User: A lone tryptophan sits in a helical patch of my target, a bacterial DUF433 domain-containing protein. What does that patch want from a nanobody?

Target: MQLEDYLEFINPNEIRLKGHRIGIEDIIKYYLDGYTPEQILQELPTLNLEKIYAVITYYLQNRSAMDAYLLRLWKQREQHYQEFITHPSPLRQRLQAVKQQREQEKLKHESSVSP

Starting nanobody: EVQLVESGGGVVQPGGSLRLSCAASGFTFSLNGMYWYRQAAGIERELIASISMSGNTYYVDSVKGRFTISRDNSENTMYLQMNSLRAEDTGLYYCAKPKPGAPPGPVASLSDMAVWGQGTLVTVSS

A model of the two together, with the target as the first chain:
Amino acid sequence: MQLEDYLEFINPNEIRLKGHRIGIEDIIKYYLDGYTPEQILQELPTLNLEKIYAVITYYLQNRSAMDAYLLRLWKQREQHYQEFITHPSPLRQRLQAVKQQREQEKLKHESSVSP
Amino acid sequence: EVQLVESGGGVVQPGGSLRLSCAASGFTFSLNGMYWYRQAAGIERELIASISMSGNTYYVDSVKGRFTISRDNSENTMYLQMNSLRAEDTGLYYCAKPKPGAPPGPVASLSDMAVWGQGTLVTVSS
């Protein structure tokens, strides 16, 4: 069995876990933040440890290319999100207002809890 | 272990300047947007500035034009240059790192943050 058998290479900016809609970059970012495979499974419970380890192993075998891949993808996500918030539809404006209200309520709740 | 350590707080006169630092370790700093929050006594912690992986910056209106956020990926450090300080800028200043799954955006909720520093105190008094 080869590691690439777990992956689907759609184009240079889209590598997914085969059978899932999850891009491998989401798994790898958890790993780079110090999460164990078991903790990653808790955050992404539709996966299994075999698939998670396969993605991590692929990353470790291809660090330079994968670091460049991650940087390109996260920069693109930031750009797309920036365009989304600067051109709001009426529906998006209502959703943003609801989100801001919920964040203020969460801030009040979380600031009342001592670390 | 992921850690954030703020420094550079102190006591200054109105109109003065301070430069805050946030030293990061235990994660890939260059792959994360980073956030500055502040908390004045008796009120909730509020977002004041953020910087994306690409260096794109965001500021709330109350600090825009006076504060400058920046980052140095080679030193794993984020900075906040604070100029023209006012009494209402007094508070605890925190840096924050988002959860890996959080949306990438200039404005983020507290629930999107995985790690906080202990804070550095800024006091602006005459």

Reply: We can compare each mutant with the baseline, the best design so far. Structures and binding changes alike come from a model's predictions of each interface, not from measurement. Numbering is sequential along each chain, rather than by an antibody scheme.

User: What about N to Y at position 32 with S to H at position 109?

Reply: Predicted binding is weaker. In the baseline, N32 in CDR1 grazes the target's K29 and D33, while S109 in CDR3 rests against target E103. The mutant cannot be placed reliably, so its contacts cannot show which swap is responsible.

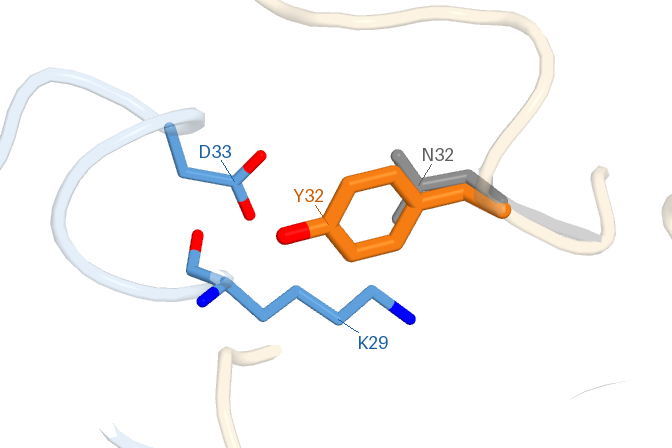
N to Y at position 32, overlaid on the earlier pose near target K29 and D33, with the old side chain gray, the new orange and target residues blue. Throughout, dashed lines are the polar contacts of just the one model drawn; the text counts only contacts that most of the models share.

User: And M to D at position 53?

Reply: That is expected to hurt. M53 in CDR2 lies against the target's L71, W74 and E78, and its backbone hydrogen-bonds to E78. The mutant's pose is uncertain, but a short, charged aspartate probably suits this largely greasy surface poorly.

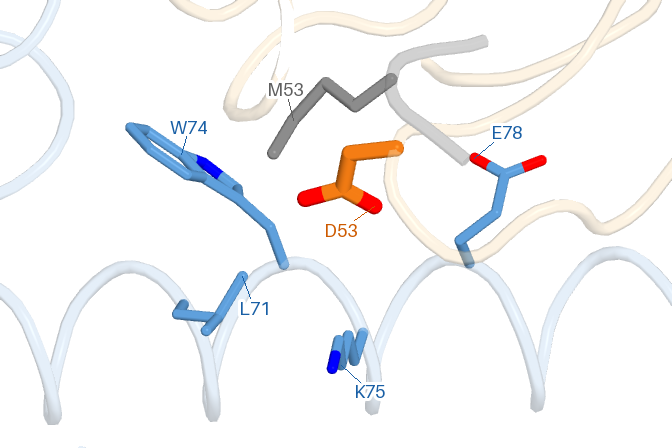
M to D at position 53, with target L71, W74, K75 and E78.

User: S to N at position 109?

Reply: Predicted affinity is about the same, so the baseline stays. The pose shifts and the binder's N109 loses steady contact with target E103, suggesting that the serine's contact contributes little.

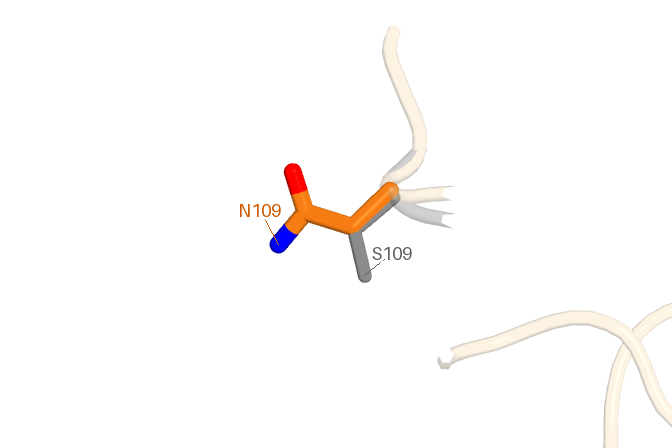
S to N at position 109, with the old binder overlaid on the new pose.

User: L to I at position 31?

Reply: Predicted binding is stronger, making this the new baseline. In CDR1, L31 leans on target L71. With I31 the pose shifts: it nestles against the target's K29, L32 and W74 and makes a backbone hydrogen bond to K29. The binder's T28 also reaches target L32. Both side chains are equally large and hydrophobic, so isoleucine's earlier branching probably seats the loop better.

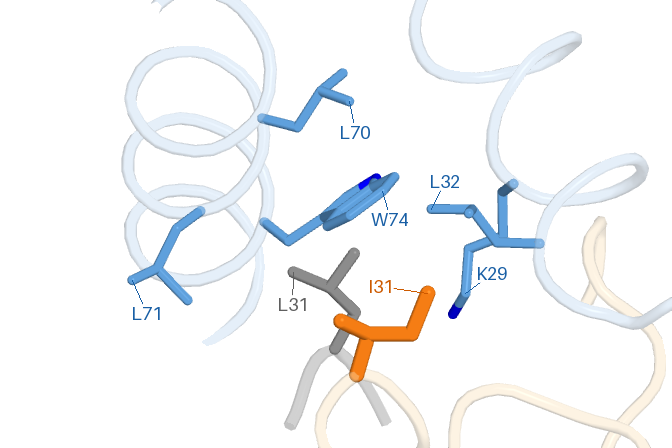
L to I at position 31, with target K29, L32, L71 and W74.

User: What about I to L at position 31, P to G at position 104 and P to Y at position 106?

Reply: Together they lower predicted affinity, and no dependable pose emerges. They undo the isoleucine swap and remove two CDR3 prolines: P104, against target R77 and E78, and P106, against target Y81 and I85. The loop may loosen, though the reversal alone could explain the loss.

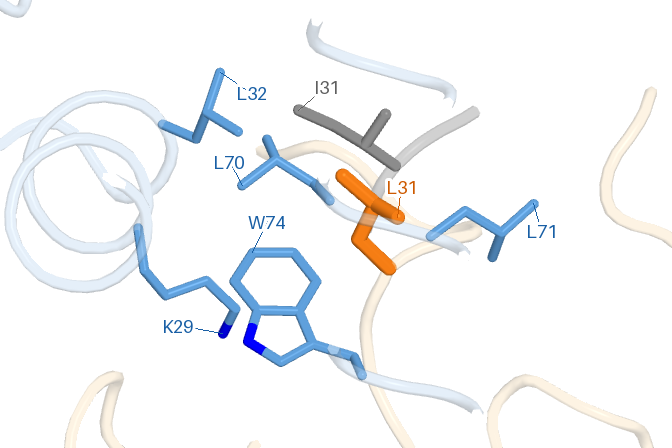
I to L at position 31, with target K29, L32, L71 and W74.

User: S to R at position 52?

Reply: Predicted binding is far weaker. The binder's S52 hydrogen-bonds to target E78. Arginine might seem a natural partner for glutamate, but the mutant has no trustworthy placement. Plausibly, the long side chain does not fit where serine does.

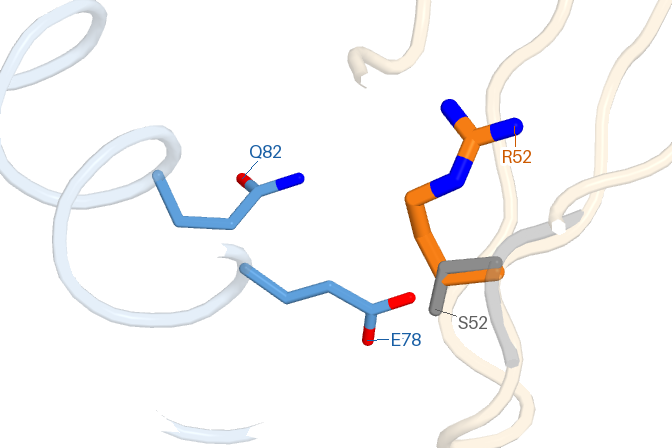
S to R at position 52, overlaid on the earlier pose near target E78 and Q82.

User: M to F at position 53, G to L at position 101 and V to G at position 107?

Reply: Predicted affinity is much higher, and all three enter the baseline. The binder's F53 lies against target W74, K75 and E78, without methionine's backbone bond to E78. Where G101 only brushes target Y30, L101 covers both Y30 and D26. Binder G107 makes a backbone hydrogen bond to target Y81, whereas valine has no stable partner.

Elsewhere, the binder's N32 and P100 gain hydrogen bonds to target K29. Its I31 and S54 lose backbone bonds to target K29 and E78 respectively, and its P106 leaves target I85. Leucine's added surface and glycine's flexibility may both contribute, but no single swap can take the credit.

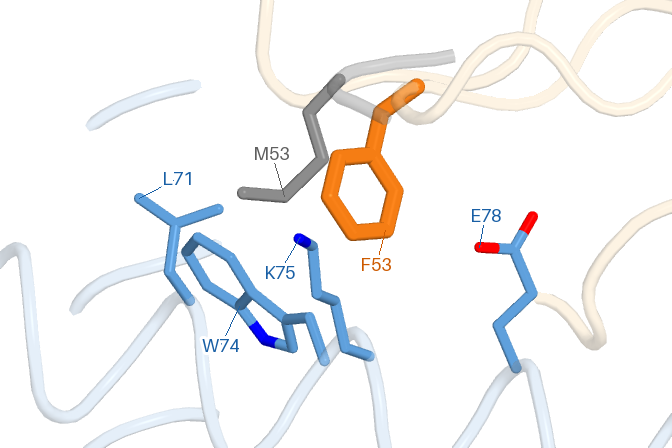
M to F at position 53, with target L71, W74, K75 and E78.

User: S to A at position 111?

Reply: Predicted binding is essentially unchanged, and serine stays. Alanine lacks the hydroxyl that links the binder's S111 to target E103, so that hydrogen bond seems dispensable.

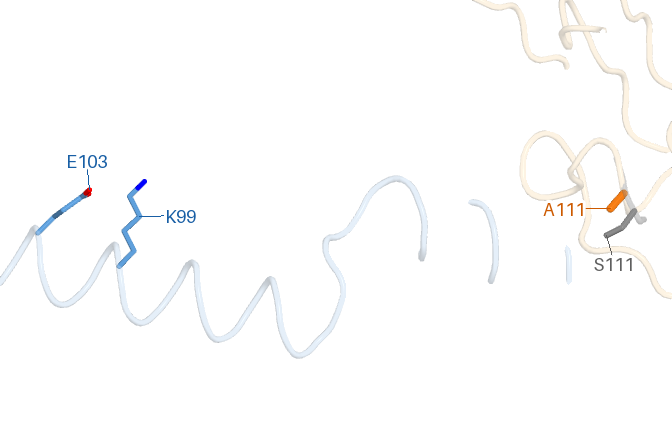
S to A at position 111, with target K99 and E103.

User: F to K at position 53?

Reply: This swap is expected to hurt badly. Of phenylalanine's target partners, W74, K75 and E78, lysine keeps only W74 and forms no salt bridge with E78. Both charges have now fared poorly here, suggesting a need for hydrophobic packing.

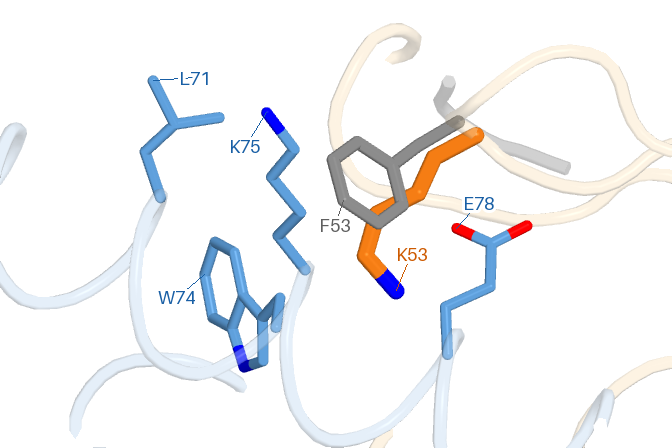
F to K at position 53, with target L71, W74, K75 and E78.

User: S to M at position 52, S to D at position 54 and L to V at position 110?

Reply: The mutant has lower predicted affinity. Both binder serines hydrogen-bond to target E78, whereas M52 merely touches it and D54 brings a like charge close. The shorter V110 also loses leucine's contact with target L107. Any of these could contribute.

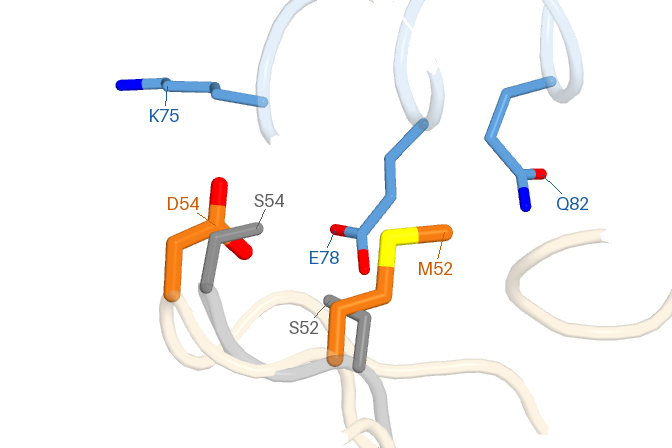
S to M at position 52 and S to D at position 54, with target K75, E78 and Q82.

User: F to M at position 53 with A to D at position 114?

Reply: The pair is expected to help, and both carry forward. The binder's M53 keeps phenylalanine's contacts with target W74 and K75, adds L71 and regains the backbone bond to E78. In CDR3, D114 hydrogen-bonds to target Y35, where alanine has no lasting contact. Since the swaps come together, this does not establish that methionine beats phenylalanine.

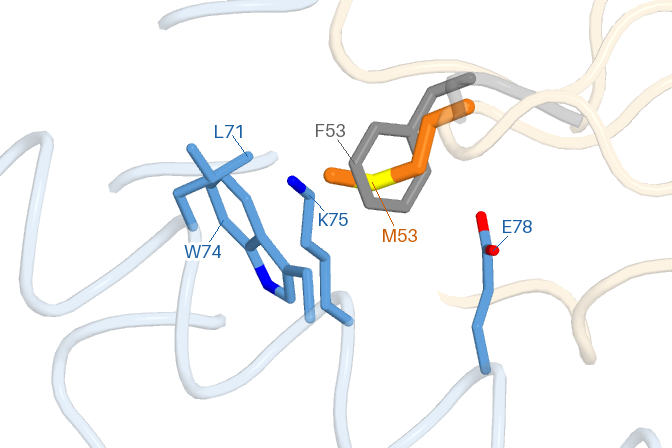
F to M at position 53, with target L71, W74, K75 and E78.

User: S to E at position 54 with N to D at position 56?

Reply: Predicted affinity holds level, so neither is kept. The binder's E54 trades serine's hydrogen bond to target E78 for a backbone one and rests against target K75. Binder D56 still touches target Q82, as asparagine does, but puts negative charge near E78. Gains and penalties may cancel.

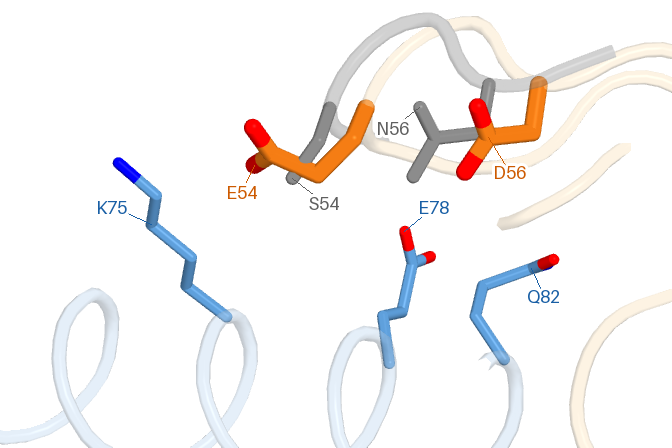
S to E at position 54 and N to D at position 56, with target K75, E78 and Q82.

User: D to R at position 112?

Reply: No real change in binding is predicted, and the baseline stands. Neither residue consistently reaches the target, which probably explains why reversing the charge is tolerated. The binder's L101 gains contact with target K29, without evident benefit.

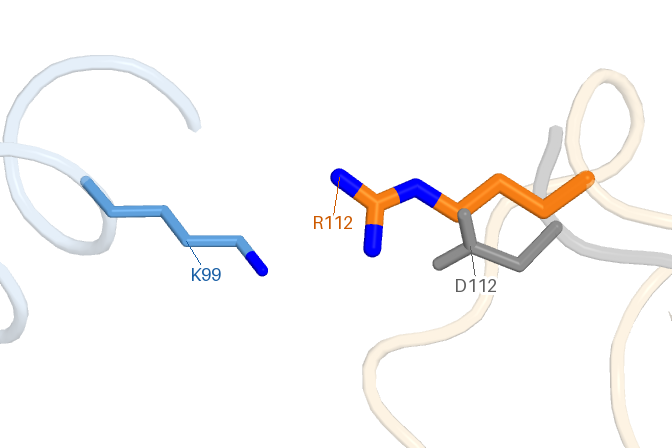
D to R at position 112, with target K99.

User: T to A at position 28?

Reply: Predicted binding is much the same, so threonine remains. Alanine loses the side-chain hydrogen bond to the backbone of target L32, but keeps the packing and the backbone-to-backbone bond, which may be what counts. The binder's G107 also gains a backbone bond to target K99, and its S109 meets target E103.

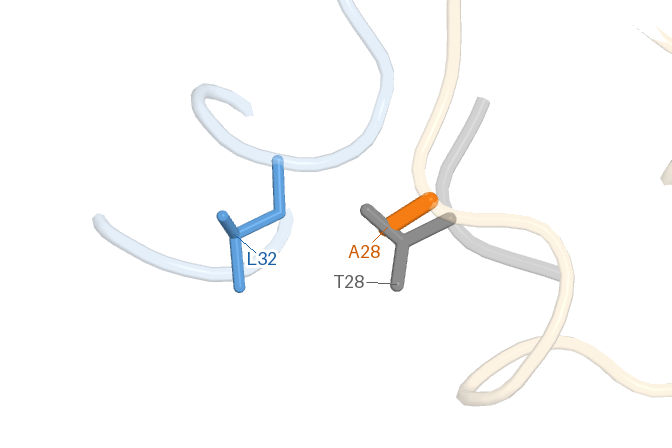
T to A at position 28, with target L32.

User: N to Y at position 32 with S to D at position 54?

Reply: Predicted affinity is far lower. In the baseline, the binder's N32 hydrogen-bonds to target K29 and D33, and its S54 to target E78. Tyrosine may crowd the first site and aspartate may repel the second, but the mutant's pose is unreliable and neither swap appears alone.

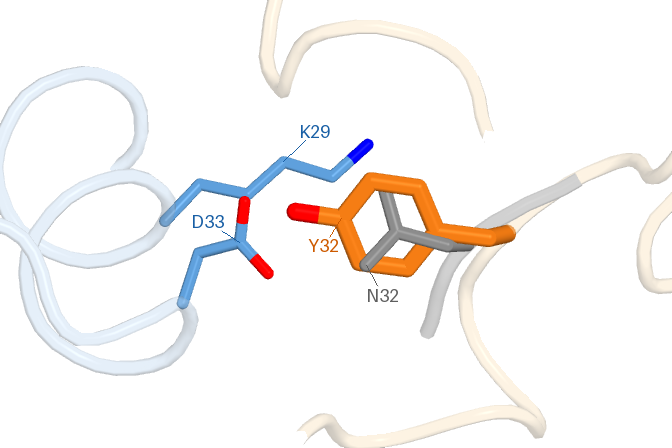
N to Y at position 32, with target K29 and D33.

User: Which design comes out best, and what does this target want?

Reply: The best carries L to I at position 31, G to L at position 101, V to G at position 107 and A to D at position 114, with methionine back at 53. Its predicted binding is far stronger than the start's, and its interface is modelled with confidence.

Final nanobody: EVQLVESGGGVVQPGGSLRLSCAASGFTFSINGMYWYRQAAGIERELIASISMSGNTYYVDSVKGRFTISRDNSENTMYLQMNSLRAEDTGLYYCAKPKPLAPPGPGASLSDMDVWGQGTLVTVSS

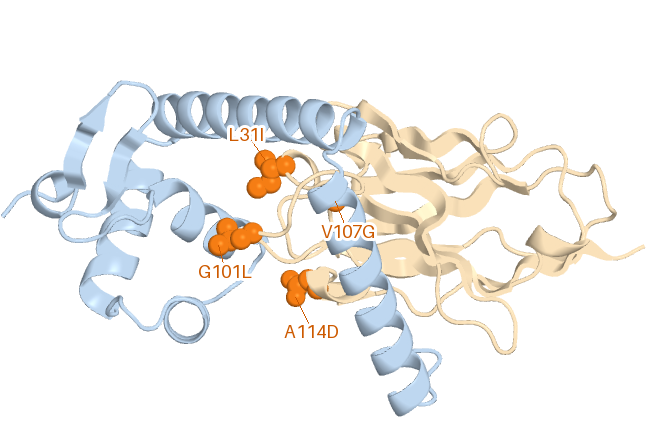
The final complex, with the target pale blue, the binder pale orange and side chains that differ from the start as orange spheres.

The predictions favor hydrophobic side chains around the target's W74: isoleucine at binder position 31, and methionine or phenylalanine at 53. They favor small hydrogen-bonding residues nearby, with the binder's S52 and S54 facing target E78 and its N32 bridging target K29 and D33. In CDR3, the best design has K97 salt-bridged to target D33, P100 and L101 against target Y30, and D114 bonded to target Y35, though none of these is tested alone.

Binder positions 28, 109, 111 and 112 tolerate the single swaps tried. The predictions argue against charge at 53 and bulk at 52. Less certainly, because those swaps come in combinations, they disfavor tyrosine at 32 and aspartate at 54.